# Fitting a nanobody to a helix of TolA

On TolA, a cell envelope integrity protein from Salmonella enterica, a helix presents valine and isoleucine side chains among lysines and asparagines, with a proline-rich loop alongside. This is the surface our binder, a 119-residue nanobody, covers.

The target sequence: MMMAGLKIFRLMPFFLFLLAGSSSAAGDEANETDIINYTKVLKITIKNTGGSVFNAYKGKSCVLKMHIARDGSLLGFSTESGTPDLCNKLSDVMHNIKKLPAPPSDAIYDKFRDTHLSFTP

The starting nanobody: QVQLQESGGGLVQAGGSLRLSCAASGFTVSTNLMGWYRQAPGKEREFVAWIFPGGRTIYADSVKGRFTISRDNAKNTVYLQMNSLKPEDTAVYYCARLDTGSDDGPAYWGQGTQVTVSS

This is the structural model for those sequences.
Amino acid sequence: MMMAGLKIFRLMPFFLFLLAGSSSAAGDEANETDIINYTKVLKITIKNTGGSVFNAYKGKSCVLKMHIARDGSLLGFSTESGTPDLCNKLSDVMHNIKKLPAPPSDAIYDKFRDTHLSFTP
Amino acid sequence: QVQLQESGGGLVQAGGSLRLSCAASGFTVSTNLMGWYRQAPGKEREFVAWIFPGGRTIYADSVKGRFTISRDNAKNTVYLQMNSLKPEDTAVYYCARLDTGSDDGPAYWGQGTQVTVSS
């Protein structure tokens, strides 16, 4: 009934219980390449949703805070800092997004469920 | 030179299946983020599926459970298996590679292969 692989022995000494609890996430850590690629997938999805809206803002940035579900549903967002005009346009685009591409693994989900994205069109 | 060449498109009846191929040259597909996009007449190009270097996959909701992206590393080829096809799947399908140094989206595209699903 353990999930993370062979997490097996439920009735271990109290130290093993604590160590097993803290250690069982080691195999669940997100691969750095996957983090980079999923970040790009999110940015591409937002850019594609906005289309030509972002063309005027090349070289500018806006920090977007997002909350996403495991299935990719957009639970909330806010623009936190950056070029005001870009952030306004980005907010308009984000209101049109119900779902983003789902995180490809539980480890990526844990990394991105409450995340900040530096959006640079 | 990076090149992507799609094949396998055609005319198929609703409920049918097709398998698209994307032969890549000038780079290794297994170490790059590869994907399929499609563009229906009068619509913007839309995401269909990605395959990550580690083999994990992401799908658009409209195709989940019906389409499968895969690759054959020995042939340096990416595939899109399309099952239970619907008329709304009619589009030009494009193979794409994400440039690892850019946030601008896929930098490399194939020329596309037409898929037409008749009722």
């Amino acid at each position: 009934m353990m999930m993370a692989g062979l997490k097996i022995f439920r009735l271990m000494p109290f130290f093993l219980f604590l160590l097993a609890g803290s250690s069982s996430a080691a195999g669940d850590e997100a691969n750095e390449t996957d983090i980079i690629n999923y970040t790009k997938v999110l940015k591409i999805t937002i850019k594609n949703t906005g289309g030509s809206v972002f063309n005027a803002y090349k070289g500018k940035s806006c920090v977007l805070k997002m909350h996403i579900a495991r299935d990719g549903s957009l639970l909330g967002f806010s623009t936190e800092s950056g070029t005001p005009d870009l952030c306004n346009k980005l907010s308009d685009v984000m209101h049109n997004i119900k779902k983003l591409p789902a995180p490809p693994s539980d480890a990526i989900y844990d990394k991105f469920r409450d995340t900040h994205l530096s959006f640079t069109p | 030179q990076v090149q992507l060449q799609e094949s396998g498109g055609g005319l198929v009846q609703a409920g049918g299946s097709l398998r698209l191929s994307c032969a890549a040259s000038g780079f290794t597909v297994s170490t790059n983020l590869m994907g399929w996009y499609r563009q229906a007449p009068g619509k913007e190009r839309e995401f269909v599926a990605w395959i990550f270097p580690g083999g994990r996959t992401i799908y658009a909701d409209s195709v989940k459970g019906r389409f499968t992206i895969s690759r054959d590393n020995a042939k340096n080829t990416v595939y899109l298996q399309m099952n239970s096809l619907k008329p709304e799947d009619t589009a030009v399908y494009y193979c794409a590679r994400l440039d690892t140094g850019s946030d601008d989206g896929p930098a490399y595209w194939g020329q596309g292969t037409q898929v037409t699903v008749s009722s």

Each candidate carries one swap and is compared with the template, meaning the best design so far. All structures and binding effects here come from computation, not measurement. Residues are numbered sequentially along each chain, without an antibody numbering scheme.

## R56D

The binder's R56, in the CDR2 loop, rests against P104 and S105 of the target. Swapping it for aspartate shortens the side chain and reverses its charge. All told, the R56D candidate is predicted to bind more strongly, and it becomes the template.

D56 still touches TolA's P104, but it loses S105 and sits near the target's D34, another negative charge. These contacts do not explain the gain.

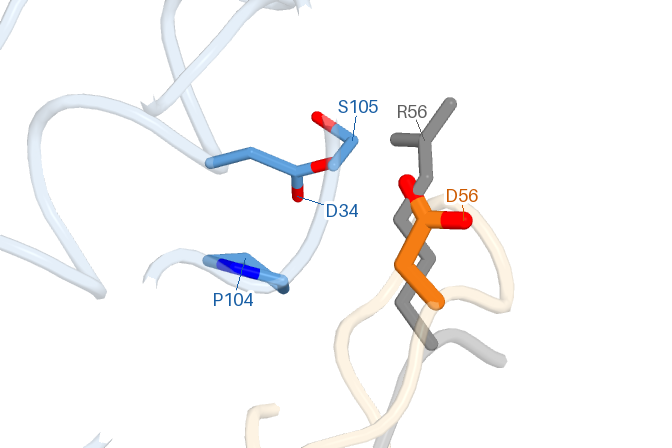
R56D, with the old side chain in gray, the new one in orange, and target residues D34, P104 and S105 in blue. Only one of the repeated predictions is pictured each time, with dashes for its possible hydrogen bonds; the description keeps to bonds found in a majority of the models.

## L98A

In CDR3, the binder's L98 lies against K40 and I44 on the target helix. Once it is trimmed to alanine, binding is expected to increase relative to the template, so L98A is carried forward.

A98 touches only K40. Elsewhere, the binder's L33 reaches TolA's V41 and its W50 reaches I44, while binder residues D56, I58 and D104 lose contacts with the target's P104, Y38 and K47, respectively. A smaller side chain may let its neighbors settle onto the hydrophobic face of the helix.

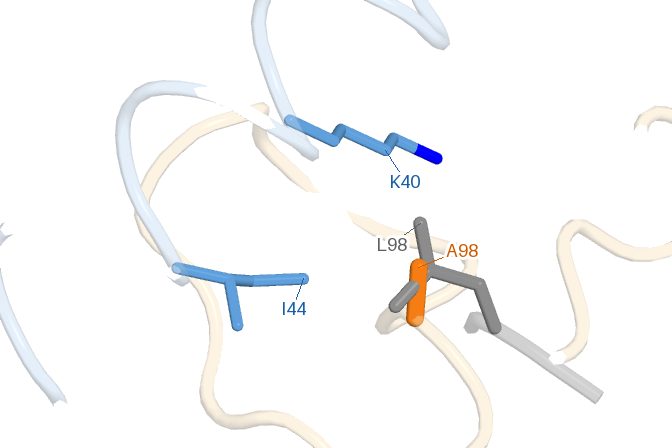
L98A beside target residues K40 and I44.

## D56R

The binder's D56 still sits near TolA's like-charged D34. This swap restores arginine, now with A98 in place. D56R makes the nanobody a better predicted binder, and the template takes it up.

R56 forms a salt bridge with the target's D34 and touches P104, so attraction plausibly replaces repulsion. The order of the two residues has flipped since L98A, a reminder that a swap's value can depend on the rest of the interface.

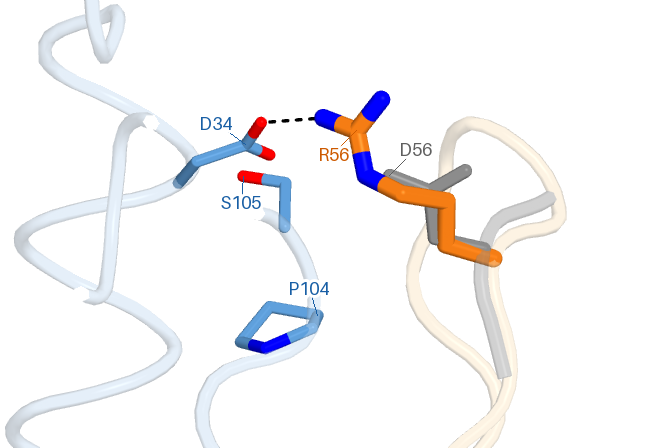
D56R with target residues D34, P104 and S105.

## R56Y

Tyrosine now replaces that arginine, which pairs with TolA's D34 and leans on P104. The R56Y swap severely compromises predicted affinity, and the template keeps R56.

Y56 touches the target's D34, P104 and S105, but a neutral ring cannot form a salt bridge. Both charged residues tried here may suit this partly polar spot better than a stiff aromatic does.

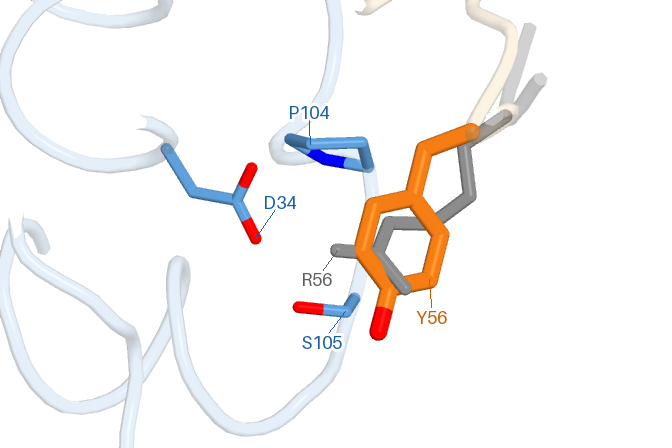
R56Y against target residues D34, P104 and S105.

## P106D

The binder's P106, in CDR3, makes no lasting contact with TolA, and this candidate puts aspartate there. For modelled binding, P106D is beneficial, and it joins the template.

D106 forms a salt bridge with the target's K47. The binder's D103 gains a backbone hydrogen bond to TolA's K43, while R56 picks up the target's S105 and gives up its bridge to D34. The benefit could come from the new charge pair or from freeing the loop of proline's backbone constraint.

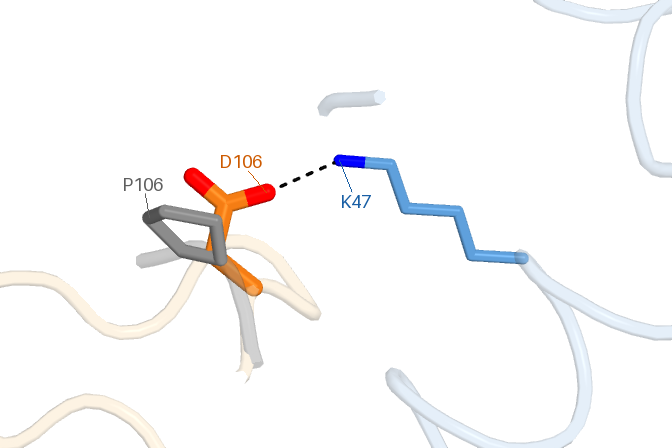
P106D next to target residue K47.

## L33F

The binder's L33, in CDR1, sits against N37 and V41 of the helix. Phenylalanine is also hydrophobic, but larger and flatter. The L33F candidate's engagement with TolA is predicted to fade sharply, so leucine stays.

F33 keeps the target's N37 but trades V41 for K40. The binder's A107 gains a contact with I44, while its F52 loses TolA's Y38 and its D103 loses the salt bridge to K43. The ring seems too large to fit without disturbing other contacts.

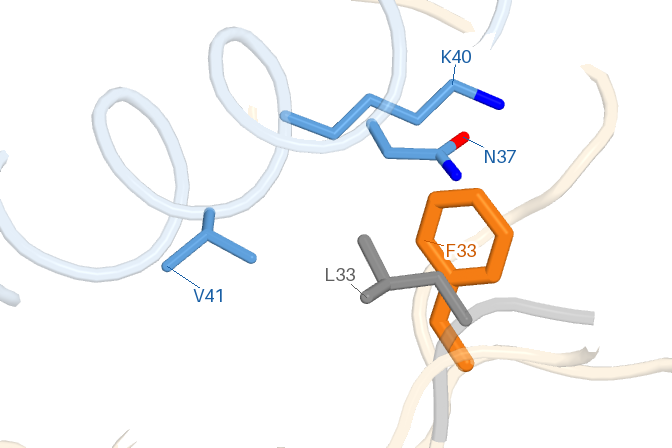
L33F among target residues N37, K40 and V41.

## A107W

The binder's A107, in CDR3, only grazes the target's I44. This swap installs tryptophan, the largest side chain. All told, the candidate is computed to bind far more weakly and is set aside.

W107 does lie against I44, and the binder's R56 regains its bridge to D34. However, binder residues L33, Y37 and R45 lose their packing against TolA's V41, I44 and N48, respectively. The added bulk probably nudges the nanobody out of its seat on the helix.

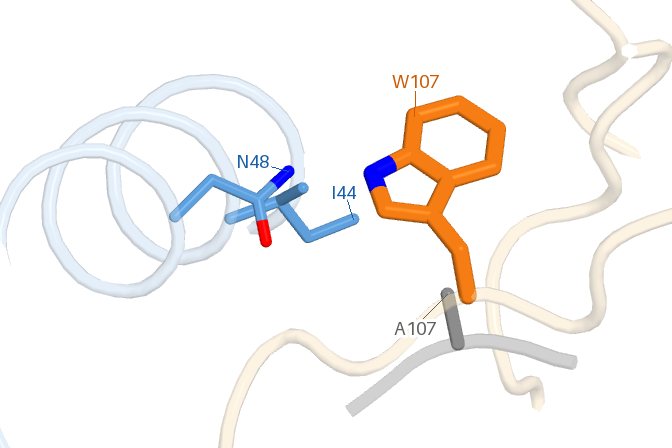
A107W with target residues I44 and N48.

## G105E

The binder's G105, also in CDR3, brushes TolA's K43, I44 and K47. Once glutamate takes its place, binding is expected to decrease, and the template is unchanged.

Despite the nearby lysines, E105 finds no stable partner. The binder's R45 gains a hydrogen bond to the target's N48, but its D103 loses both the salt bridge and the backbone hydrogen bond to K43. Accommodating a long acidic side chain may distort an already acidic loop.

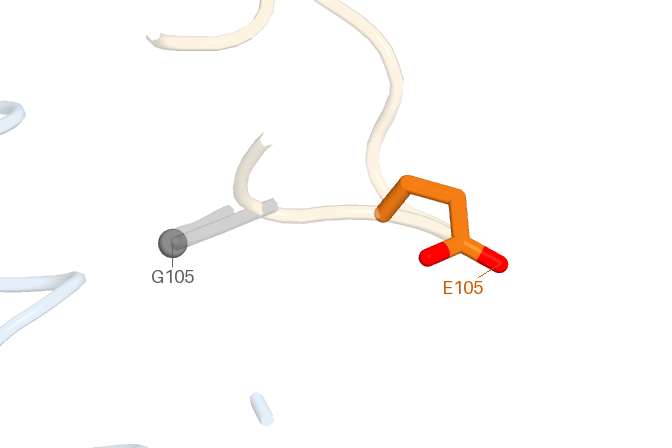
G105E, with the old binder laid onto the new pose and no target residue near enough to draw.

## D106K

This swap reverses the charge of the binder's D106, the salt-bridge partner of TolA's K47. With D106K, the nanobody is predicted to bind about as well as before, and the template retains aspartate.

The bridge is gone, K106 just skims the target's I44, and the binder's A107 moves against that same isoleucine. Since opposite charges fare alike, the earlier gain from P106D probably owes more to removing proline than to pairing with K47.

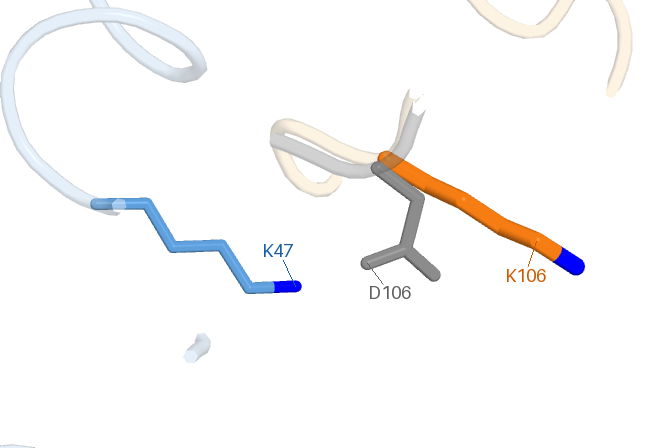
D106K near target residue K47.

## A98Y

The binder's A98 touches only TolA's K40, and here it grows into tyrosine. The A98Y swap greatly compromises computed affinity, so alanine remains.

Y98 reaches the target's K40 and I44, as leucine did. The binder's Y37 loses its contact with I44 and its hydrogen bond to T45, and its L33 shifts from TolA's N37 to K40. New contacts from the binder's R45 and R56 evidently do not compensate. With alanine ahead of both larger residues, space appears tight here.

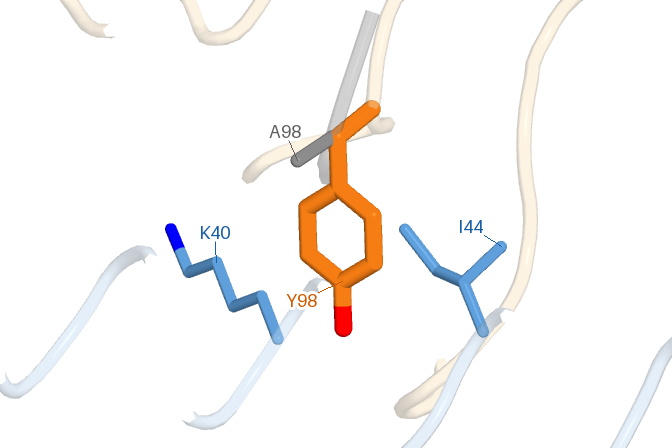
A98Y beside target residues K40 and I44.

## D104G

The binder's D104, in CDR3, makes only glancing contact with TolA's K47 and T120. Glycine removes its side chain altogether. For predicted binding, D104G is essentially neutral, and it is not adopted.

G104 forms a backbone-to-backbone hydrogen bond with the target's T120. Either the aspartate contributes little, or the new bond roughly offsets its loss.

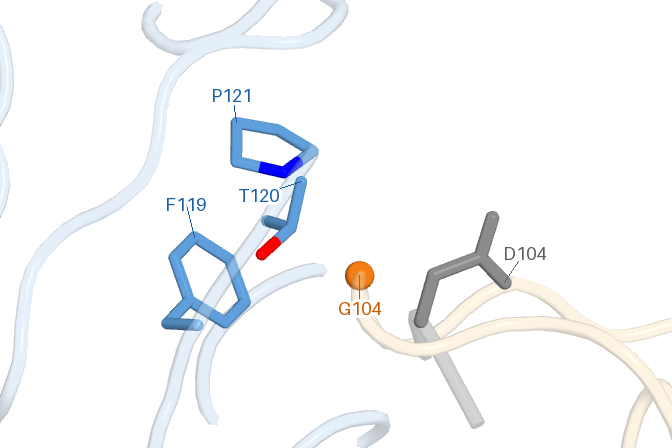
D104G with target residues F119, T120 and P121.

## F52K

The binder's F52, in CDR2, spans D34, N37 and Y38 on the target helix and P104 on the adjacent loop. With lysine in its place, engagement is expected to fall steeply, and the template keeps F52.

The candidate cannot be placed reliably on TolA, so its contacts are unknown. A flexible, charged chain is presumably a poor substitute for a ring lying between helix and loop.

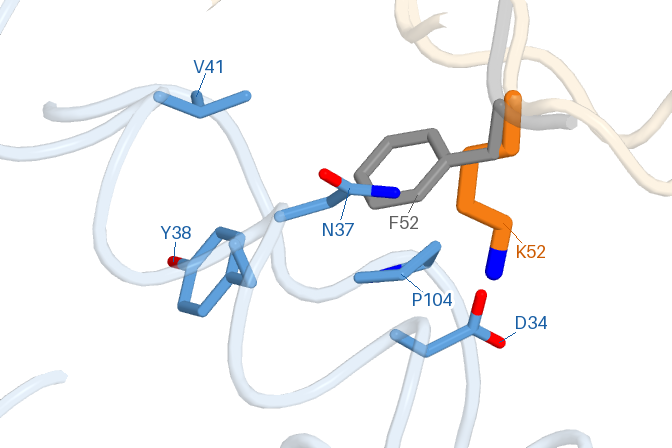
F52K laid onto the earlier design's pose, with target residues D34, N37, Y38, V41 and P104.

## G105A

This candidate adds a methyl group to the binder's G105, which lightly touches TolA's K43, I44 and K47. All told, its modelled binding is much the same, and glycine stays.

A105 rests against the target's K43 and K47, and its backbone hydrogen-bonds to that of T120. Meanwhile, the binder's D103 loses its salt bridge to K43. Gains and losses may cancel, whereas glutamate cost the same bridge without making stable contacts of its own.

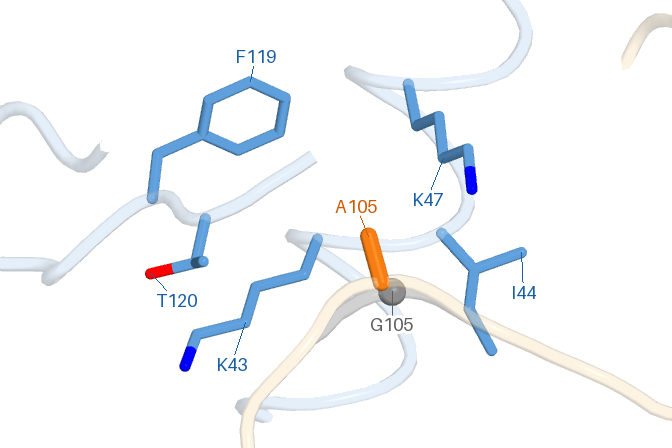
G105A among target residues K43, I44, K47, F119 and T120.

## L33K

Lysine replaces the binder's L33, the leucine lying on TolA's N37 and V41. L33K makes the nanobody a far worse predicted binder and is dropped.

No trustworthy arrangement of the complex emerges, leaving only chemistry to go on. The swap would put a positive charge beside the target's hydrophobic V41 and near its K40, probably an unfavorable setting.

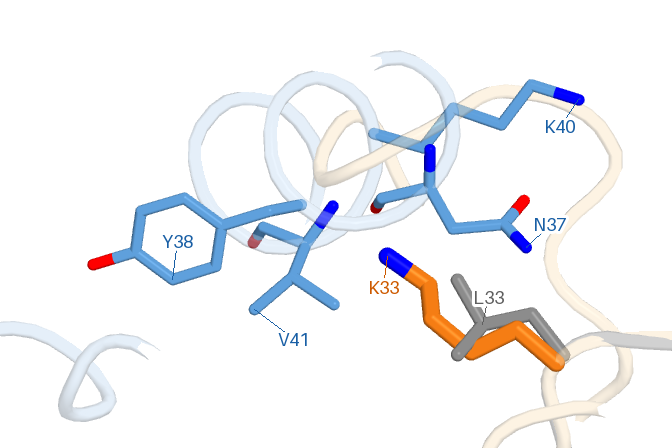
L33K laid onto the earlier design's pose, with target residues N37, Y38, K40 and V41.

## L33V

The same binder leucine, in contact with the target's N37 and V41, is now shortened to valine. The L33V swap lowers predicted affinity, and the template keeps L33.

V33 holds on to N37 but no longer reaches V41, although the binder's I58 gains a contact with TolA's P101. Valine costs less than phenylalanine or lysine, which suggests that the site prefers an aliphatic side chain with leucine's reach.

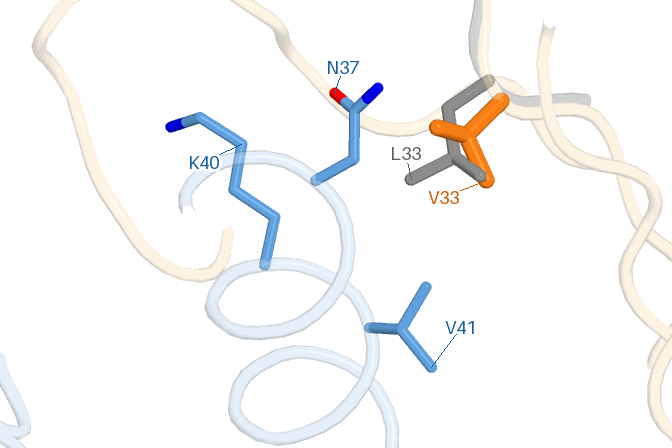
L33V with target residues N37, K40 and V41.

## F52Y

Tyrosine adds a hydroxyl to the binder's F52, whose ring touches TolA's D34, N37, Y38 and P104. For computed binding, F52Y is detrimental, so phenylalanine remains.

Y52 keeps the target's N37 and P104 but loses D34 and Y38. The hydroxyl needs room and a polar partner, and it may shift the ring out of its snug position.

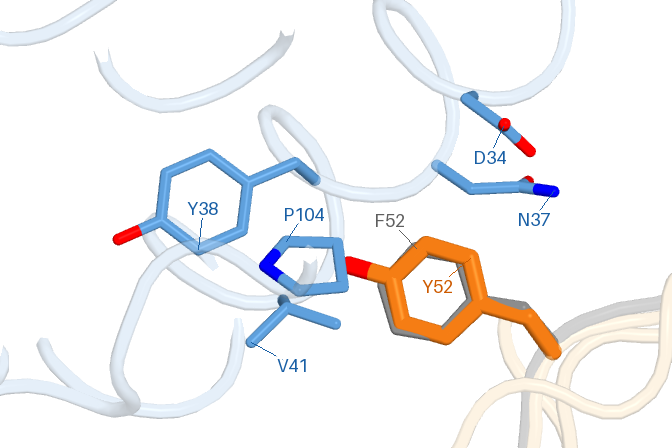
F52Y among target residues D34, N37, Y38, V41 and P104.

## The design with L98A and P106D

The best design in the series differs from the start by L98A and P106D, with position 56 back at arginine. It is predicted to bind far better than the starting nanobody, and its interface is modelled with confidence.

Its sequence: QVQLQESGGGLVQAGGSLRLSCAASGFTVSTNLMGWYRQAPGKEREFVAWIFPGGRTIYADSVKGRFTISRDNAKNTVYLQMNSLKPEDTAVYYCARADTGSDDGDAYWGQGTQVTVSS

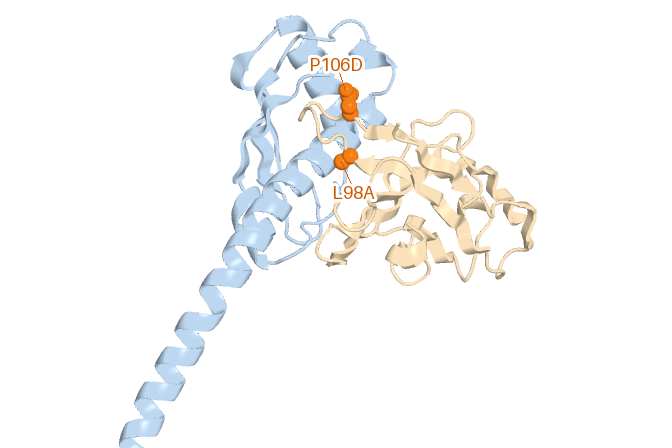
The whole final complex, with TolA in pale blue, the nanobody in pale orange, and the side chains changed by L98A and P106D as orange spheres.

## What this surface wants from a binder

The predictions favor closely fitted hydrophobic side chains along the helix. Binder position 33 does best with leucine, which reaches TolA's N37 and V41, and position 52 with phenylalanine, which spans helix and loop. The binder's W50, Y37 and W109 surround the target's I44, though no candidate tests them. Position 98 does best small, apparently so that its neighbors can close in.

Around this core, the binder's D61, D103 and D106 pair with the target's K99, K43 and K47. Not every salt bridge matters, however: at binder position 106, avoiding proline seems more important than charge. Arginine is favored at 56 once A98 is present, while 104 tolerates glycine and 105 tolerates alanine.

On the binder, the predictions argue against bulky rings at 33, 56, 98 and 107, lysine at 33 or 52, and glutamate at 105. Even modest changes to the core, such as valine at 33 or tyrosine at 52, are expected to weaken binding.